# Changing an antibody Fv against a MerR family regulator

An arginine stands out from one helix of the target site, offering a binder both a long stem to lie against and a charged tip for hydrogen bonds. The target is a MerR family DNA-binding transcriptional regulator from Pseudonocardiaceae. Nothing here is measured: every structure and outcome is a prediction.

Target sequence: MKIGELARTTGVSPRLLRYYEEQGLLVSHRVGTGHRRYAADAPTVVGHIRTLLAAGLPTSVIRGVLPCVTGAGPRLHECVVGVLRDQLRGVDERIGALRQTRAALADLLATAEQHHDTDQDVDQDTPDQRQTAPVVRSVA

Starting Fv: VH: EVQLVESGGGLVQPGGSLRLSCAASGFTLSDYWMHWVRQAPGKGLEWVGAIYSEDGDTNYADSVKGRFTISADTSKNTAYLQMNSLRAEDTAVYYCARFDEDTVYLPFAYWGQGTLVTVSS VL: DIQMTQSPSSLSASVGDRVTITCRASQVIHIFLAWYQQKPGKAPKLLIYAAAILQSGVPSRFSGSGSGTDFTLTISSLQPEDFATYYCQQNLYLPFTFGQGTKVEIK

In silico complex, binder last:
Amino acid sequence: MKIGELARTTGVSPRLLRYYEEQGLLVSHRVGTGHRRYAADAPTVVGHIRTLLAAGLPTSVIRGVLPCVTGAGPRLHECVVGVLRDQLRGVDERIGALRQTRAALADLLATAEQHHDTDQDVDQDTPDQRQTAPVVRSVA
Amino acid sequence: EVQLVESGGGLVQPGGSLRLSCAASGFTLSDYWMHWVRQAPGKGLEWVGAIYSEDGDTNYADSVKGRFTISADTSKNTAYLQMNSLRAEDTAVYYCARFDEDTVYLPFAYWGQGTLVTVSS
Amino acid sequence: DIQMTQSPSSLSASVGDRVTITCRASQVIHIFLAWYQQKPGKAPKLLIYAAAILQSGVPSRFSGSGSGTDFTLTISSLQPEDFATYYCQQNLYLPFTFGQGTKVEIK
């Protein structure tokens, strides 16, 4: 199919489709006077590219896993599972770091609320131990 | 700031014609797919069609294909919906909406206020 | 064309209730589902995109889940301003079709 038909099928701009091709994610071949042509499954491949980009995968990783992904939706396939596990592990590490930041901010806020204006009586303290274990920050 | 303003709605008889406008500001219209969505009174949203005006690419819902034409004037930063052979079921509020091309295909983040088309005999 | 089916078509709820709306696609759309809120006389407002990501400025009581064909919008504690009609929409392939809508009314 031509790039215009692919754009009309997916709702993706021709500019972005050309970008996917530049990144090696989408494959075309030229026919006749140099018109780009895409295989009949190109709309499905564009759907997979968009899904993997939405998951936060870098284009180099996406390029490696696209041959493993087939059909209308992502399938769990042996060749992609290891890559996805590594990406999930990286996501989990970032979540952990954000949780530590959140806990630090929550502790600072609780301290500030307890020391709210020295002229005010705060004898209604509630003993609540929502602190995480003290952890020296690991620089990533 | 991104803004979309529809105009050109009104009362028209069956078989008549009407042209709606979607004036865009805060962005270059030819960089984006521009969409038309309609909503009949008391009914749900229905996608009508779209244009990518840089290439002149269009797509239409089956319900309007052959009767409606979407075009654009890039010098006015405006999209148009030419509606011909209008029917009572075309009575609706017509919205224009824009994709966000900058991200992984956000749906309609930007909408106009809508313009009412009434097709009445 | 991809058909989108919402359930229920309408519901009645009280302020503070948990509300759940479901949406089913006739074929796999991965995560390319959006939720919109619409109040009478107003344009739809984007709430959630990519099935689960909140649009900027949308309260955290709104959440979305699902992938493939089955999707859910949840309002954890309904507020007075949340009485509206909600639409799902697929944005994988044109035409970008909408569900028929779910009207949330005051009980």
């Amino acid at each position: 199919m031509k790039i215009g038909e692919l754009a009309r099928t997916t709702g993706v701009s021709p500019r972005l489709l050309r970008y996917y091709e530049e990144q090696g994610l989408l494959v075309s071949h030229r026919v006749g006077t140099g018109h780009r042509r895409y295989a009949a499954d190109a709309p499905t491949v564009v759907g997979h590219i968009r899904t993997l980009l939405a998951a936060g995968l870098p284009t180099s990783v996406i390029r490696g896993v696209l041959p493993c992904v087939t059909g209308a939706g992502p399938r769990l396939h042996e060749c992609v599972v290891g890559v996805l596990r590594d990406q999930l592990r990286g996501v989990d590490e970032r979540i952990g770091a954000l949780r530590q930041t959140r806990a630090a901010l929550a502790d600072l806020l609780a301290t500030a609320e307890q020391h709210h204006d020295t002229d005010q009586d705060v004898d209604q303290d509630t003993p609540d131990q929502r602190q995480t274990a003290p952890v020296v920050r690991s620089v990533a | 700031e991104v803004q979309l303003v529809e105009s050109g709605g009104g009362l028209v008889q069956p078989g008549g014609s009407l042209r709606l406008s979607c004036a865009a500001s805060g962005f270059t219209l030819s960089d984006y797919w521009m969409h038309w969505v309609r909503q009949a009174p008391g009914k749900g949203l229905e996608w009508v069609g779209a244009i990518y005006s840089e290439d002149g690419d269009t797509n239409y819902a089956d319900s309007v294909k052959g009767r409606f034409t979407i075009s654009a004037d890039t010098s006015k930063n405006t999209a148009y919906l030419q509606m011909n052979s209008l029917r009572a079921e075309d009575t609706a509020v017509y919205y224009c909406a824009r994709f966000d091309e900058d991200t992984v295909y956000l749906p309609f983040a930007y909408w106009g206020q809508g313009t009412l088309v009434t097709v009445s005999s | 064309d991809i058909q989108m089916t919402q359930s229920p078509s309408s519901l009645s709820a009280s302020v503070g209730d948990r509300v759940t709306i479901t949406c089913r696609a006739s074929q796999v759309i991965h995560i390319f589902l959006a939720w919109y809120q619409q109040k009478p006389g107003k344009a739809p407002k984007l709430l959630i995109y990519a099935a689960a990501i909140l649009q900027s400025g949308v309260p955290s009581r709104f959440s979305g889940s699902g992938s493939g064909t089955d999707f859910t919008l949840t309002i954890s504690s309904l507020q007075p301003e949340d009485f509206a009609t909600y639409y799902c929409q697929q944005n994988l392939y044109l035409p970008f079709t909408f569900g028929q809508g779910t009207k949330v009314e005051i009980k």

Binder residues carry H: for the heavy chain or L: for the light chain, while target residues, such as that arginine, R50, have no prefix. Numbering runs sequentially along each chain.

At the start, H:W33 lies across A7, R8 and G11, H:Y52 covers S13 and P14, and H:V104 and L:F32 both meet R50. Each round alters the template, meaning the best design so far.

Round 1. Does H:Y105F + L:Y93G weaken or strengthen the modelled grip? Prediction: Weakens it greatly. In the template, H:Y105 in CDR-H3 only grazes R50, while L:Y93 in CDR-L3 rests on T9, T10 and P43 and hydrogen-bonds to the P43 backbone. The variant has no reliable placement. Losing the L:Y93 ring is the likelier cause, though this round cannot separate the changes.

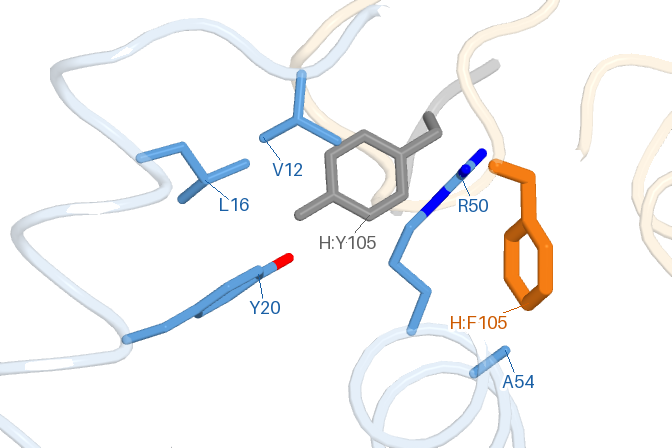
H:Y105F is overlaid on the template's pose near V12, L16, Y20, R50 and A54, with the old side chain gray, the new one orange and target residues blue. In every panel, a dashed line is a polar contact in that particular model; some don't hold up in repeat predictions, and the text doesn't count them.

Round 2. Is H:D57T an improvement over the template? Prediction: Yes, and it becomes the template. In CDR-H2, threonine keeps the aspartate's contact with R8 but gives up its salt bridge. Elsewhere, H:D102 gains a salt bridge with R15. That may contribute, but the local contacts do not explain the gain.

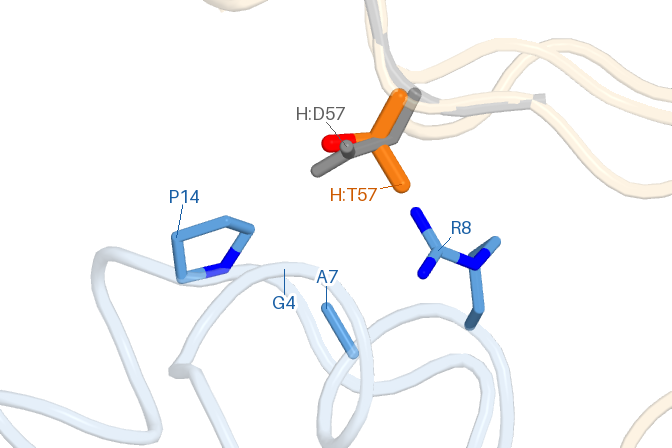
H:D57T is shown with G4, A7, R8 and P14.

Round 3. How does L:Y93Q fare against the template? Prediction: It fares far worse. The tyrosine's contacts with T9, T10 and P43 give way to an uncertain pose. Glutamine can still form hydrogen bonds, so the broad aromatic surface is probably what is missed.

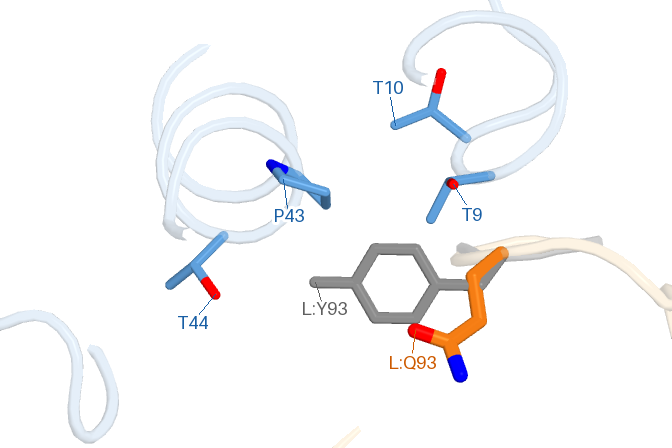
L:Y93Q is overlaid on the template's pose beside T9, T10, P43 and T44.

Round 4. L:F32E: good idea or bad idea for binding? Prediction: Bad idea; expected binding drops sharply. The CDR-L1 phenylalanine lies against R50 and T51, whereas the glutamate variant cannot be placed with confidence. Opposite charge near an arginine apparently cannot replace a ring's flat face.

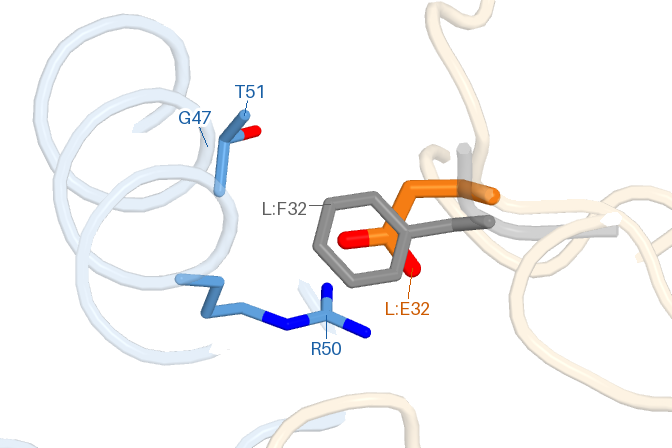
L:F32E is overlaid on the template's pose beside G47, R50 and T51.

Round 5. Does H:T57V + L:F32W loosen or tighten the modelled grip? Prediction: Tightens it, and both changes carry forward. Valine touches R8 as threonine does. Tryptophan keeps R50 and T51, reaches A54 and hydrogen-bonds to T51, using an indole NH that phenylalanine lacks. Elsewhere, H:W33 adds contact with V12, H:D55 with P14 and H:N59 with R8. The indole is a plausible contributor, but neither change is tested alone.

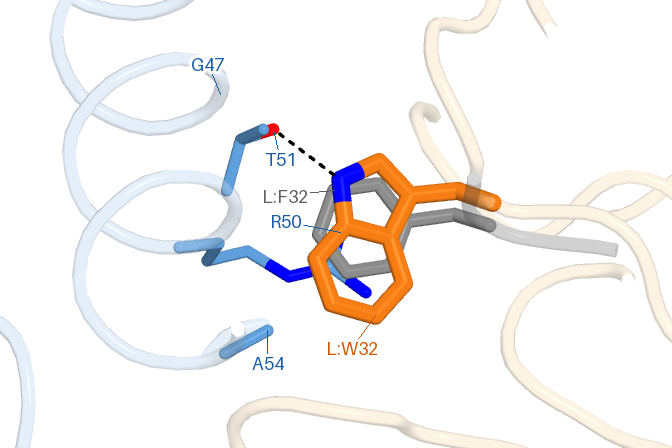
L:F32W is shown with G47, R50, T51 and A54.

Round 6. Is H:L106W an improvement over the template? Prediction: No, it is on par, and the template stays. The CDR-H3 leucine has no lasting target contact, while tryptophan reaches V12, L16 and R50. The H:D31 backbone also gains a hydrogen bond to R15. Perhaps the cost of fitting so large a ring offsets these additions.

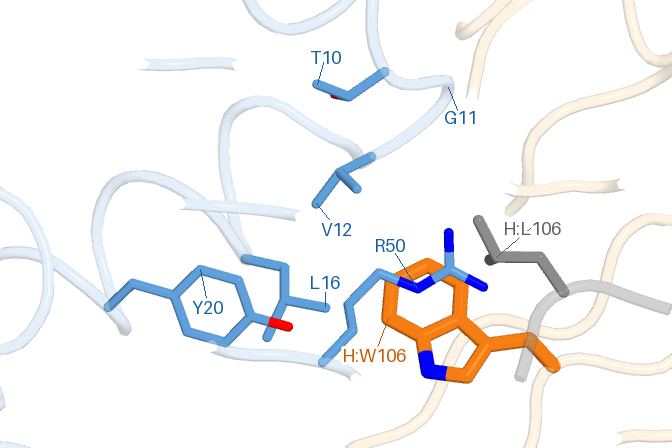
H:L106W is shown with T10, G11, V12, L16, Y20 and R50.

Round 7. How does H:L106I + L:N91R fare against the template? Prediction: It fares much worse. In the template, H:L106 makes no steady contact, and the backbone of L:N91 in CDR-L3 hydrogen-bonds to R50. No dependable pose emerges for the variant. A bulky positive side chain beside R50 may crowd and repel it, although the isoleucine could share the blame.

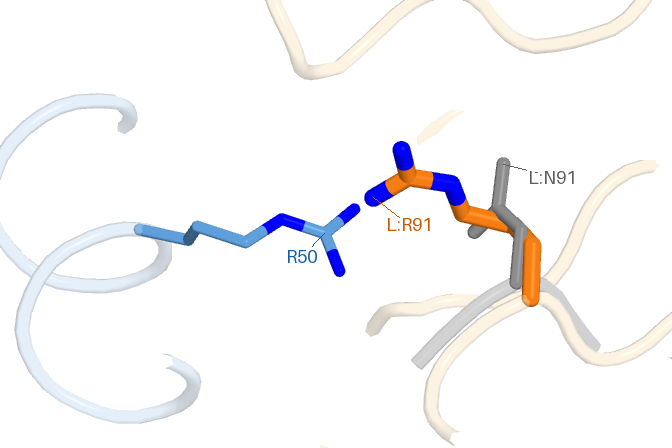
L:N91R is overlaid on the template's pose beside R50.

Round 8. H:T58L: good idea or bad idea for binding? Prediction: Neither; computed binding holds steady, and the change is not kept. The backbone hydrogen bond from this CDR-H2 position to R8 gives way to a glancing contact, suggesting that the bond contributes little.

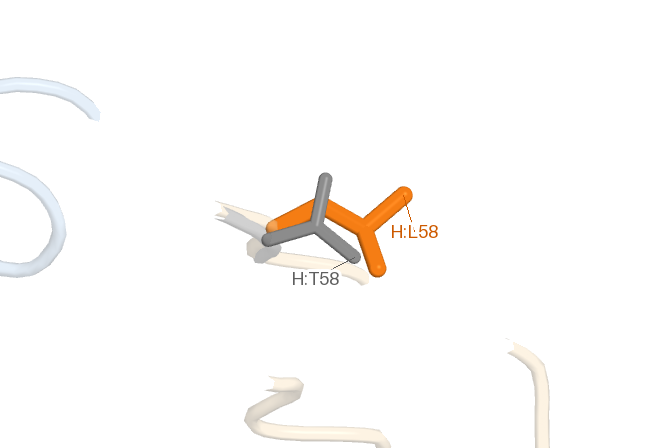
H:T58L is shown with no target residue near enough to draw.

Round 9. Does L:Y93G alone weaken or strengthen the modelled grip? Prediction: Weakens it greatly. Tyrosine sits against T10 and P43, whereas glycine merely brushes T9 and T10. This half of round 1 is therefore damaging by itself, probably because it uncovers the patch and may loosen the loop.

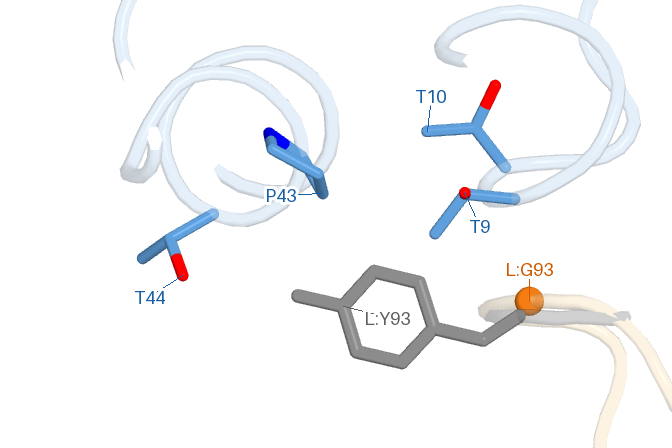
L:Y93G is shown with T9, T10, P43 and T44.

Round 10. Is H:L106F an improvement over the template? Prediction: Yes, and it joins the template. Phenylalanine settles against L16 and R50, where leucine has no steady hold. L:N91 gains another hydrogen bond to R50 and H:W33 reaches S13, while H:N59 loses its packing against R8. Taken with round 6, this suggests that a single ring fills the space more comfortably than a double one.

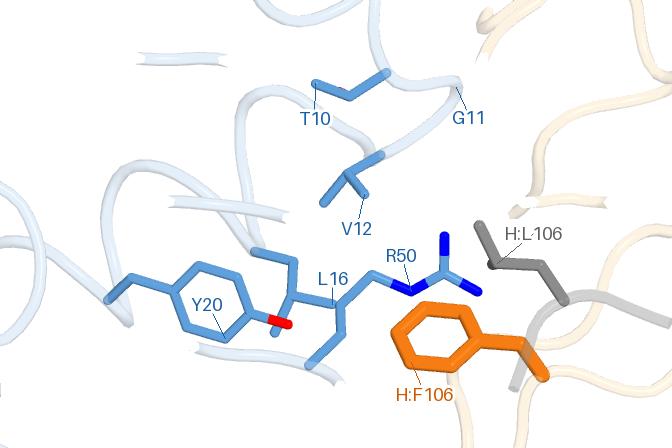
H:L106F is shown with T10, G11, V12, L16, Y20 and R50.

Round 11. How does H:F106L + L:W32F fare against the template? Prediction: It fares worse. Leucine touches R50 but not L16, and L:F32 gives up A54 and the hydrogen bond to T51. L:H30 also loses T51 and L:N91 its extra bond to R50, and a few new contacts elsewhere do not compensate. The result fits the larger side chains filling this region better, without revealing each one's share.

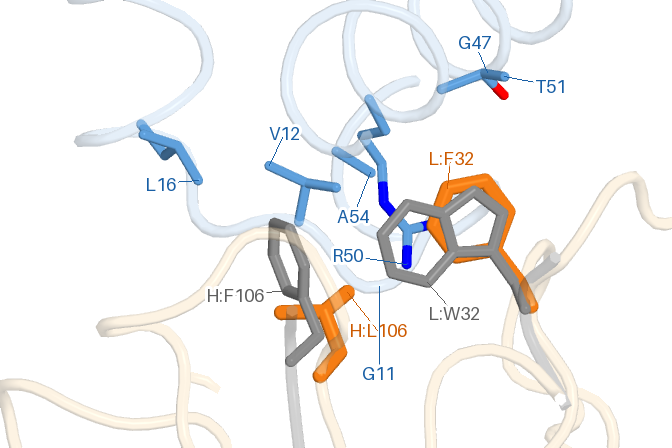
H:F106L + L:W32F is shown with V12, L16, R50, T51 and A54.

Round 12. L:L92D: good idea or bad idea for binding? Prediction: Bad idea; expected affinity falls steeply. The CDR-L3 leucine only skims T10, G47 and R50. Aspartate forms a salt bridge with R50, but L:H30 and L:W32 stop packing against T51, and L:N91 loses a hydrogen bond to R50. The new charge pair seems to disturb a more valuable arrangement.

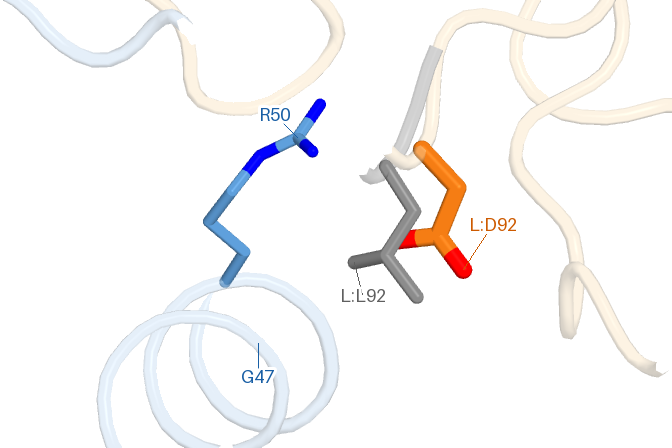
L:L92D is shown with G47 and R50.

Round 13. Does H:Y52R loosen or tighten the modelled grip? Prediction: Loosens it. The CDR-H2 tyrosine covers S13 and P14, while arginine keeps only S13 and brings positive charge close to R15. Losses elsewhere include the salt bridge from H:D55 to R18, although H:V57 picks up A7 and P14. Repulsion and the missing ring against proline are likely causes.

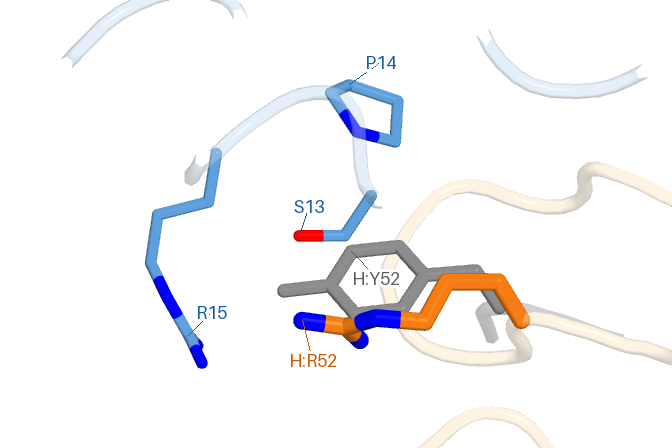
H:Y52R is shown with S13, P14 and R15.

Round 14. Is H:F106W + L:Y93L an improvement over the template? Prediction: No, it is a step backward. Tryptophan adds V12 to the contacts with L16 and R50. Leucine touches T9 and T10 but loses P43, including the backbone hydrogen bond. Earlier rounds favor the template's residue at both positions, so either change could be responsible.

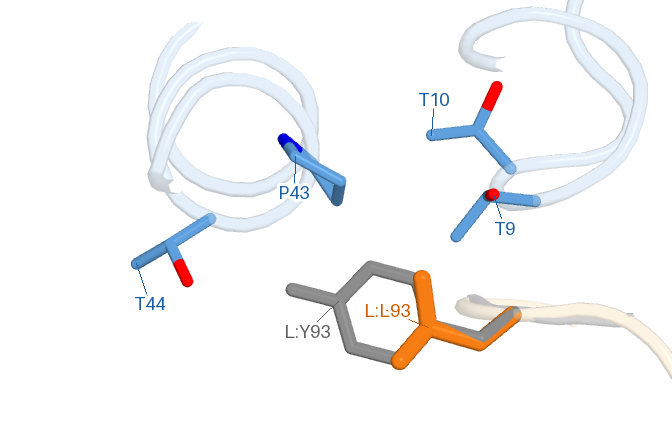
L:Y93L is shown with T9, T10, P43 and T44.

Round 15. How does L:H30R fare against the template? Prediction: It fares about equally, so histidine stays. Arginine keeps this CDR-L1 position's contact with T51 and also lies against H48, hydrogen-bonding to it. Elsewhere, H:D31 gains a salt bridge with R15. The contacts do not explain why these additions bring no benefit.

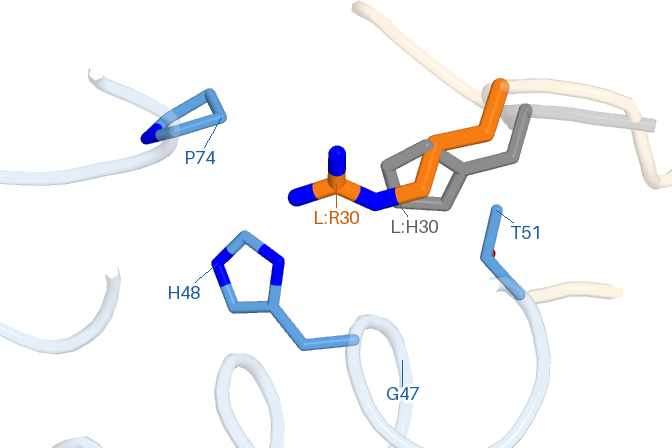
L:H30R is shown with G47, H48, T51 and P74.

Round 16. H:V57D: good idea or bad idea for binding? Prediction: Neither; modelled binding holds steady, and valine stays. Valine simply rests on R8, while aspartate also touches G4 and restores the salt bridge. Read beside round 2, this suggests that the bridge offers no net advantage, perhaps because pairing the charges costs them contact with water.

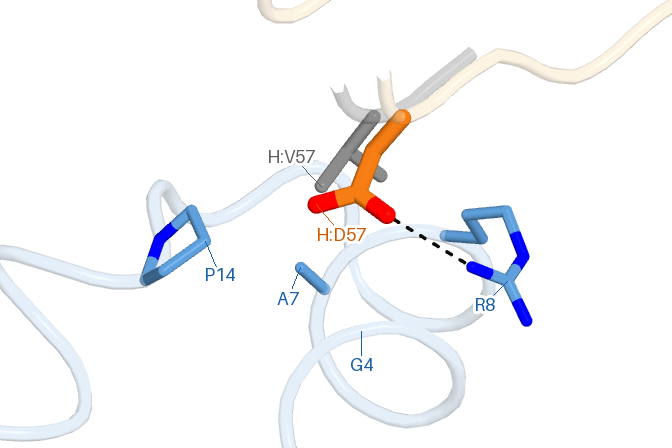
H:V57D is shown with G4, A7, R8 and P14.

The best design overall is the template from round 10, carrying H:D57V + H:L106F + L:F32W relative to the start. It is predicted to bind far better than the starting Fv, with a confidently modelled interface.

Final Fv: VH: EVQLVESGGGLVQPGGSLRLSCAASGFTLSDYWMHWVRQAPGKGLEWVGAIYSEDGVTNYADSVKGRFTISADTSKNTAYLQMNSLRAEDTAVYYCARFDEDTVYFPFAYWGQGTLVTVSS VL: DIQMTQSPSSLSASVGDRVTITCRASQVIHIWLAWYQQKPGKAPKLLIYAAAILQSGVPSRFSGSGSGTDFTLTISSLQPEDFATYYCQQNLYLPFTFGQGTKVEIK

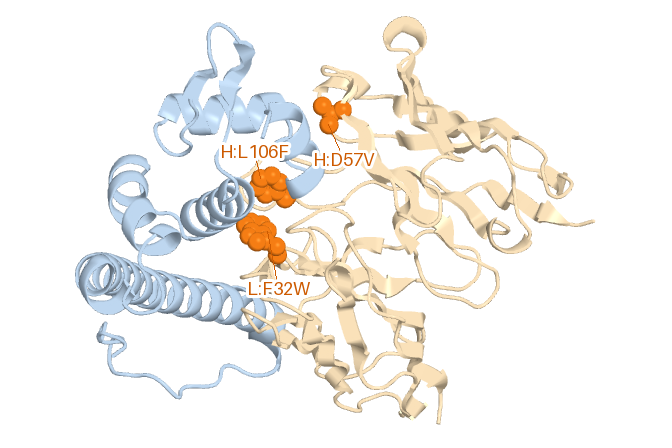
The final complex is shown with the target pale blue, the binder pale orange and the side chains that differ from the start as orange spheres.

What does this target want from a binder? The predictions favor aromatic side chains at several anchor points. Tyrosine at L:93 covers T10 and P43, and every variant replacing it does worse. Phenylalanine at H:106 meets L16 and R50, and tyrosine at H:52 covers S13 and P14. L:32 appears to need a ring against R50 and T51, and the best design has tryptophan there. H:W33, H:E101, H:V104 and L:L94 also support the modelled interface but go untested, while H:57, H:58 and L:30 tolerate the alternatives tried.

The predictions argue against acids at L:32 or L:92, despite the nearby R50, and against arginine at H:52 and probably L:91. They favor close shape fit that preserves the hydrogen bonds around R50, since an extra contact or salt bridge does not by itself make a better design.